Mutations in an antibody Fv modelled against a DPANN-group toxin-antitoxin repressor

The target was the cytotoxic translational repressor of a toxin-antitoxin stability system from the DPANN group.

Target sequence: MPYEVVWTRRAQRSLSSLDKVAVSRIIRKVEEIRDSPHLFLDRLVSVKIWKLRVGDYRVFIDLDEAGKKLYVIDLGRRKKVYK

Starting Fv, numbered sequentially along each chain: VH: QVHLQQSGAELMKPGASVKISCKATGYTFTDDFMEWVKQRPGHGLEWLGEIDPEDGKTHYNEKFKGKATFTTDTSSNTAYMQLSSLTSEDSAVYYCSRIGDRGDDVYWGQGTSVTVSS VL: DIVMTQATPSIPVTPGESVSISCRSNKSLRLYDPFNNFYWFLQRPGQSPRLLIFRISNRASGVPDRFSGSGSGTAFTLRISRVEAADVGIYFCLQGMVLPSTFGAGTKLELK

Nothing was measured at the bench; all structures and effects on binding were predicted by a model.

Mutant 1. Heavy-chain G100Y was predicted to be a large regression from the starting design. Gly100, in CDR-H3, had only grazed target Arg9, and with tyrosine there the Fv could not be placed reliably. The ring may have been too bulky for this part of the loop. The starting sequence remained the working design.

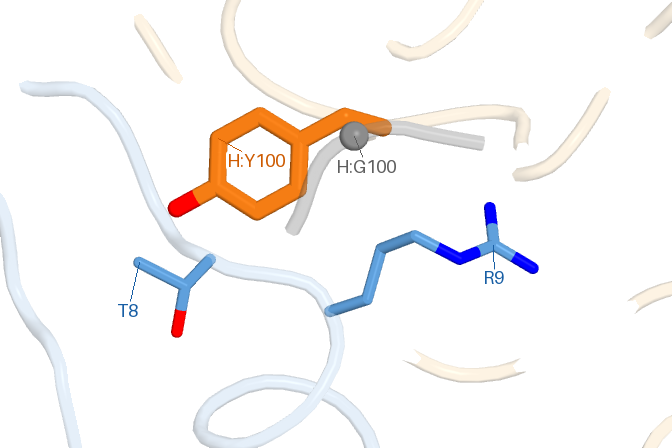
Heavy-chain G100Y laid onto the earlier pose near target Thr8 and Arg9, with the old side chain gray, the new one orange and target residues blue. These views use one predicted model apiece and draw its polar contacts as dashes; the text goes by what most predictions agree on, which may be fewer bonds.

Mutant 2. For heavy-chain E35Y and D101Q with light-chain N37S, the computed call was far worse. Heavy-chain Glu35 had formed a salt bridge with target Arg9, while Asp101 had paired with Arg10 and hydrogen-bonded to the backbone of both arginines. Light-chain Asn37 had hydrogen-bonded to target Gln12. No dependable pose emerged. Removing two carboxylates from beside the arginines was a plausible cause, but the three mutations were not separated.

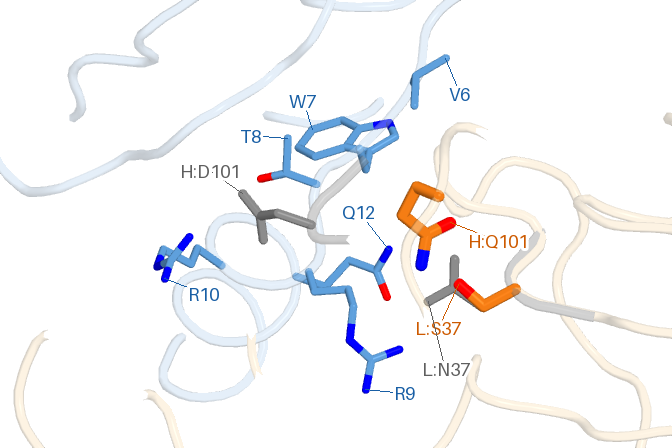
Heavy-chain D101Q and light-chain N37S laid onto the earlier pose, with target Val6, Trp7, Thr8, Arg9, Arg10 and Gln12.

Mutant 3. Heavy-chain G100D increased predicted binding. Like the glycine, Asp100 scarcely reached target Arg9, so its own contacts did not explain the gain. Elsewhere, light-chain Leu31 settled against target Lys20, Val23 and Ser24, and heavy-chain Asp101 lost its salt bridge to Arg10. A small acidic residue may have suited the arginine-rich surroundings or altered the shape of the loop. This mutant became the working design.

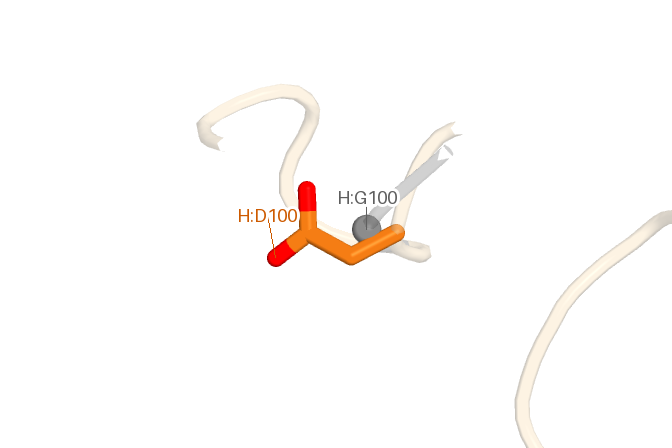
Heavy-chain G100D, with no target residue close enough to be drawn.

Mutant 4. Heavy-chain D52Y with light-chain Y39F and R55N was expected to give a poorer binder than the working design. Heavy-chain Asp52 had formed a salt bridge with target Arg10, and light-chain Arg55 had rested on Val6; neither replacement kept a lasting contact. Light-chain residue 39 stayed marginal to Arg9. The pose shifted, and heavy-chain Thr30, Asp31 and Phe33 lost their contacts with Arg10, suggesting that the pocket around this arginine had come apart.

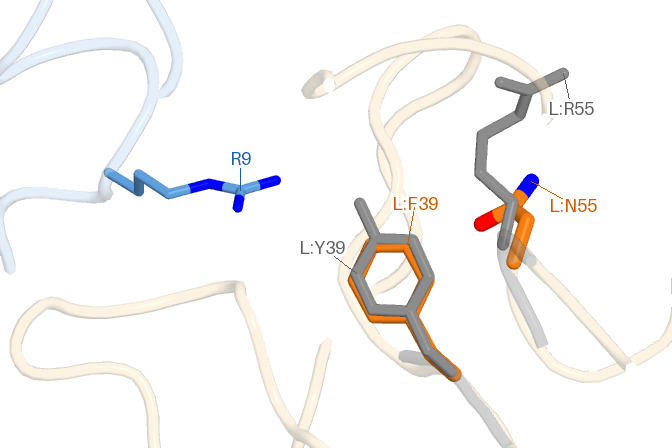
Light-chain R55N and Y39F with target Arg9, the old binder laid onto the new pose.

Mutant 5. Heavy-chain D101N with light-chain L31Q and G96D was a predicted improvement on the working design. Heavy-chain Asn101 kept the hydrogen bonds to the backbone of target Arg9 and Arg10 and added others to Thr8 and the backbone of Ile73. An amide can donate hydrogen bonds as well as accept them, which probably suited this site. In CDR-L3, where glycine had hardly met the target, Asp96 formed salt bridges with Arg9 and Arg13. Light-chain Gln31 gave up the packing made by leucine. New backbone hydrogen bonds also joined heavy-chain Ile99 to target Arg9 and light-chain Met97 to Gln12. No single mutation could be credited, and all three were carried forward.

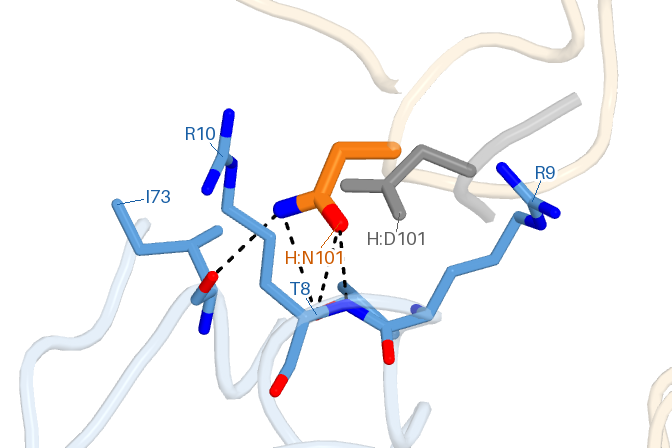
Heavy-chain D101N with target Thr8, Arg9, Arg10 and Ile73.

Mutant 6. Heavy-chain E54Q was computed to be worse. Glu54, in CDR-H2, had packed against the target's C-terminal Lys83 and formed a salt bridge with it, whereas Gln54 merely brushed Arg10. Because the two side chains are similar in size, the lost charge was the likely cause.

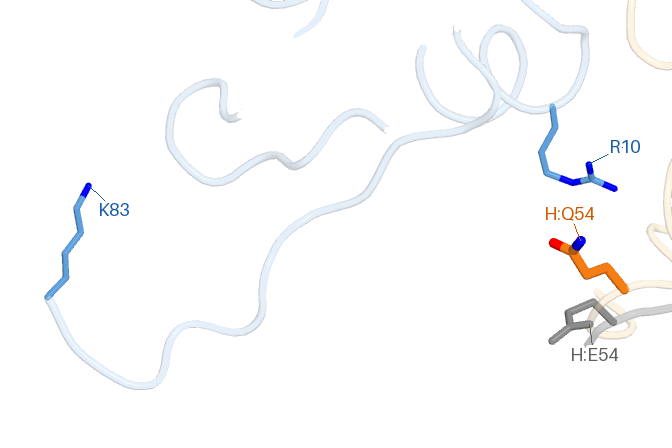
Heavy-chain E54Q with target Arg10 and Lys83.

Mutant 7. Light-chain R30K, F35L and S101L together decreased predicted binding. Residue 30 made no persistent contact in either form, and Leu101 lay only at the fringe of target Arg9 and Arg13. Phe35, in CDR-L1, had covered target Trp7, Gln12 and Leu15, but Leu35 reached only the first two. Heavy-chain Asn101 also lost its bond to the backbone of target Ile73.

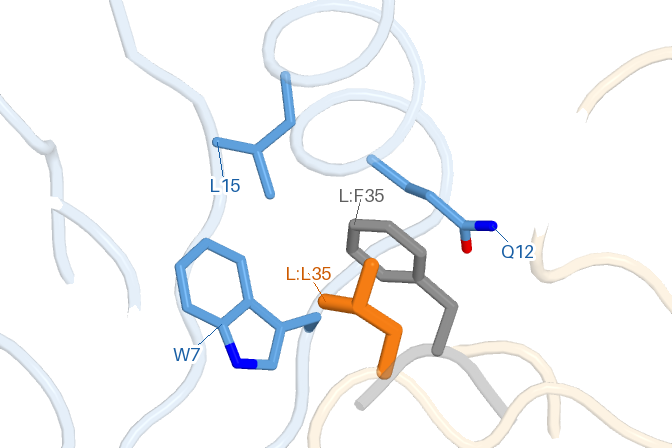
Light-chain F35L with target Trp7, Gln12 and Leu15.

Mutant 8. Light-chain F35L alone was also expected to bind less well than the working design. This time leucine touched target Trp7, Gln12 and Leu15, yet the bond from heavy-chain Asn101 to Ile73 was again missing. The broad, flat phenyl ring probably filled this largely hydrophobic patch better, and its loss could have accounted for the previous result.

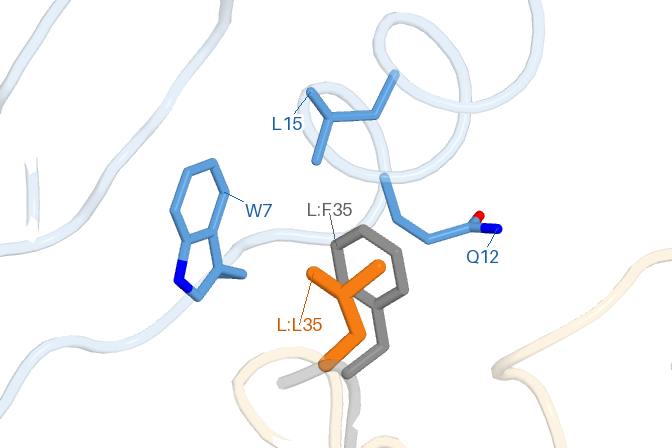
Light-chain F35L as a single mutation, with target Trp7, Gln12 and Leu15.

Mutant 9. Heavy-chain D31N and R102L with light-chain F35Y marked a predicted regression. Heavy-chain Asn31 preserved the backbone hydrogen bond to target Arg10, and light-chain Tyr35 kept the packing partners of phenylalanine. Heavy-chain Leu102 still lay on target Tyr71 but could not replace the salt bridge from Arg102 to Asp62. Heavy-chain Glu54 gained a salt bridge to Arg10, while Asn101 lost its bonds to Thr8 and Ile73 and light-chain Arg55 left Val6. The absence of a polar partner for Asp62 may have contributed.

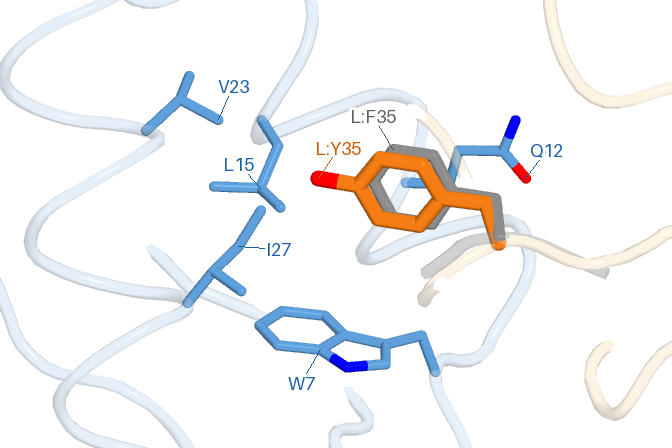
Light-chain F35Y with target Trp7, Gln12, Leu15, Val23 and Ile27.

Mutant 10. For heavy-chain D32Y with light-chain M97Q and S101P, the prediction was much worse. None of the new residues held a contact, and the backbone hydrogen bond from light-chain residue 97 to target Gln12 disappeared. Heavy-chain Glu50 and Ile99 lost their bonds to Arg9, as did Asp31 to Arg10. Heavy-chain Asp32 and light-chain Ser101 had been peripheral, so the effect may have been indirect, perhaps through distorted loops.

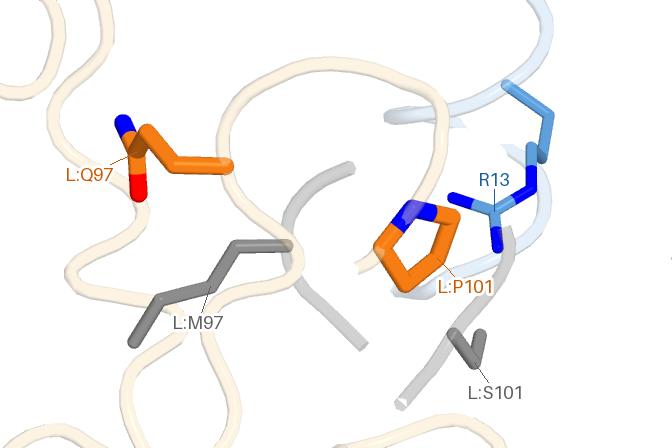
Light-chain M97Q and S101P with target Arg13.

Mutant 11. Light-chain S101L alone left predicted binding essentially unchanged. Serine had skimmed target Arg13, and leucine did little more at Arg9 and Arg13. This position apparently tolerated a larger side chain without benefiting from it, and the mutation was not kept.

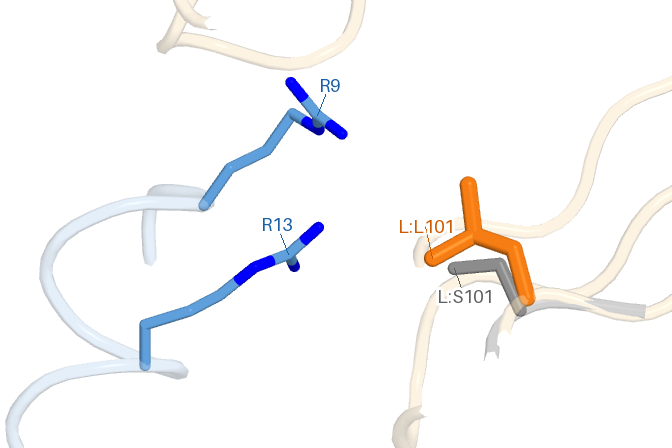
Light-chain S101L with target Arg9 and Arg13.

Mutant 12. Heavy-chain D31Q with light-chain P34L and F35N was modelled as a weaker binder than the working design. Heavy-chain Gln31 retained the backbone bond to target Arg10, and light-chain Leu34 packed on Trp7 and Ile27 as proline had. Light-chain Asn35 touched Trp7 and hydrogen-bonded to its backbone but no longer covered Gln12 or Leu15. Light-chain Arg55 and Met97 lost their contacts with Val6 and Gln12, respectively. The result was consistent with a preference for a large nonpolar ring at position 35.

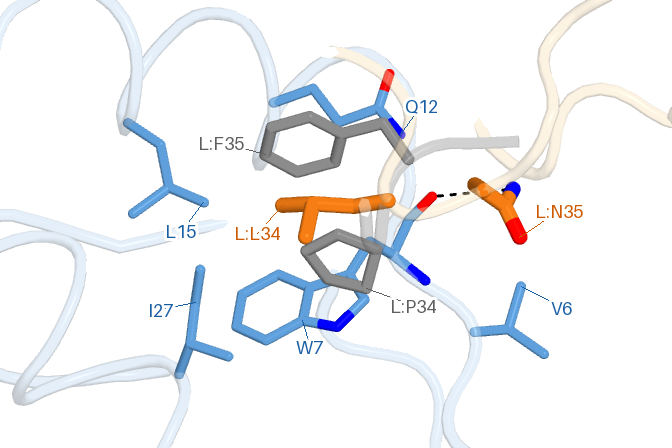
Light-chain F35N and P34L with target Val6, Trp7, Gln12, Leu15 and Ile27.

Mutant 13. Heavy-chain E50V and H59Q with light-chain Y39D represented a large predicted setback. In CDR-H2, Glu50 had formed salt bridges with target Arg9 and Arg13, and His59 had packed on Arg13; both replacements were out of contact. Light-chain Asp39 remained too marginal to Arg9 to compensate. Heavy-chain Glu35 and Ile99 lost their bonds to Arg9 as well, and Asn101 its bond to Ile73. Stripping acidic partners from the two arginines was the most plausible explanation.

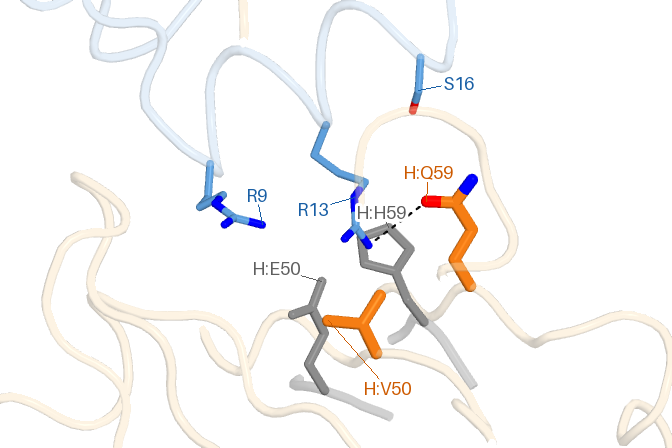
Heavy-chain E50V and H59Q with target Arg9, Arg13 and Ser16.

Mutant 14. For heavy-chain R102Y with light-chain R30K and N37A, the computed call was better. Heavy-chain Tyr102 replaced the salt bridge to target Asp62 with a hydrogen bond and extended the packing from Tyr71 alone to Asp62, Tyr71 and Ile73. Unlike the leucine of mutant 9, tyrosine offered both a ring for these strand residues and a polar tip for the aspartate. Light-chain Lys30 and Ala37 made no lasting contacts, and Asn37 had by then been only a glancing one. Tyr102 was therefore the likeliest contributor, although it was not tested alone. All three mutations entered the working design.

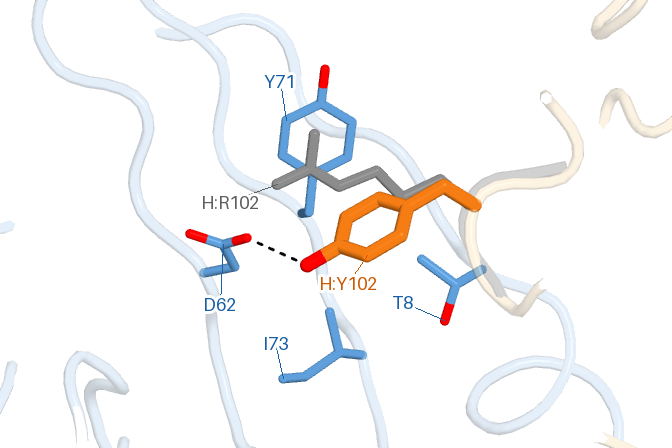
Heavy-chain R102Y with target Thr8, Asp62, Tyr71 and Ile73.

Mutant 15. Light-chain R55T sharply decreased predicted binding. Arg55, in CDR-L2, had packed on target Val6 despite lying near the like-charged Lys69, and threonine made no stable contact. Heavy-chain Asn101 lost hydrogen bonds to Thr8 and the Arg9 backbone, while Tyr102 gained packing on Thr8 and lost it on Asp62. A new backbone bond from light-chain Asp96 to Gln12 did not make up the difference. The long arginine may have helped to position CDR-H3, which would also fit the R55N result in mutant 4.

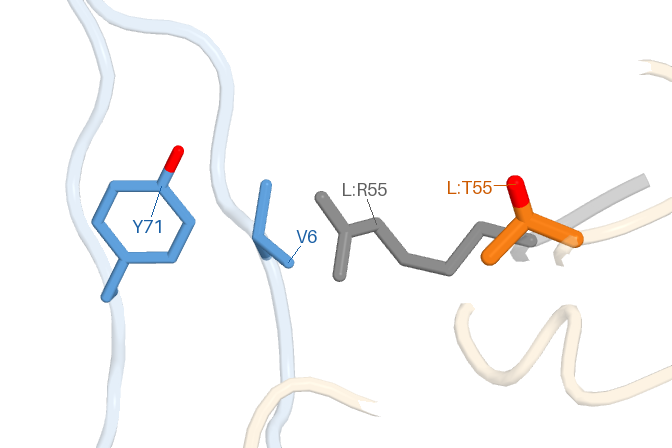
Light-chain R55T with target Val6 and Tyr71.

Mutant 16. Heavy-chain T30D, F33G and E50D together were expected to give a far poorer binder. Asp30 made a backbone hydrogen bond to target Arg10, but Gly33 forfeited the ring that had packed on Arg10 and Arg13. The shorter Asp50 paired with Arg13 and no longer reached Arg9. Heavy-chain Asn101 lost contacts with Thr8, Arg10 and Ile73. New salt bridges from heavy-chain Glu35 to Arg13 and Glu54 to Arg10 did not compensate, suggesting that these arginines needed packing and reach as well as opposite charge.

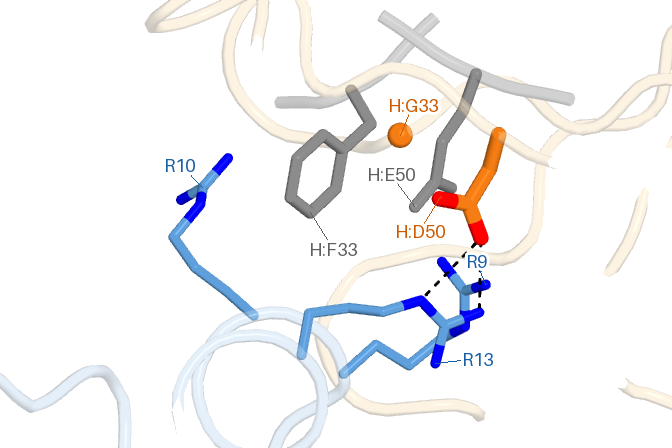
Heavy-chain E50D and F33G with target Arg9, Arg10 and Arg13.

Mutant 14 was the best design overall, with a confidently modelled interface and predicted binding far better than at the start. It carried heavy-chain G100D, D101N and R102Y and light-chain R30K, L31Q, N37A and G96D.

Final Fv: VH: QVHLQQSGAELMKPGASVKISCKATGYTFTDDFMEWVKQRPGHGLEWLGEIDPEDGKTHYNEKFKGKATFTTDTSSNTAYMQLSSLTSEDSAVYYCSRIDNYGDDVYWGQGTSVTVSS VL: DIVMTQATPSIPVTPGESVSISCRSNKSLKQYDPFNAFYWFLQRPGQSPRLLIFRISNRASGVPDRFSGSGSGTAFTLRISRVEAADVGIYFCLQDMVLPSTFGAGTKLELK

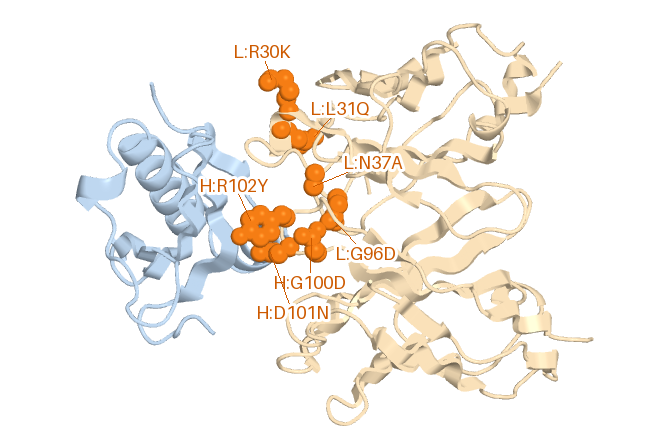
The whole final complex, with the target pale blue, the binder pale orange and side chains that differ from the start as orange spheres.

The predictions favored an acidic pocket around the target's helical Arg9, Arg10 and Arg13. Heavy-chain Glu35, Glu50 and Asp52 and light-chain Asp96 supplied the salt bridges, while heavy-chain Phe33, His59 and Ile99 and light-chain Leu99 supplied the packing. Acidic residues were also preferred at heavy-chain positions 54 and 100. In CDR-H3, the favored combination included a short amide at 101 to hydrogen-bond with the target backbone and a tyrosine at 102 to span Asp62, Tyr71 and Ile73. On the light chain, the predictions favored phenylalanine at 35 over target Trp7, Gln12 and Leu15, and arginine at 55 against Val6.

The changes to avoid, on the evidence of single mutants, were a bulky ring at heavy-chain 100, loss of charge at heavy-chain 54, and smaller side chains at light-chain 35 or 55. Removing or shortening the acids that paired with the arginines in the final design, or removing heavy-chain Phe33, was also predicted to be unfavorable, although these changes were examined only in combination with others.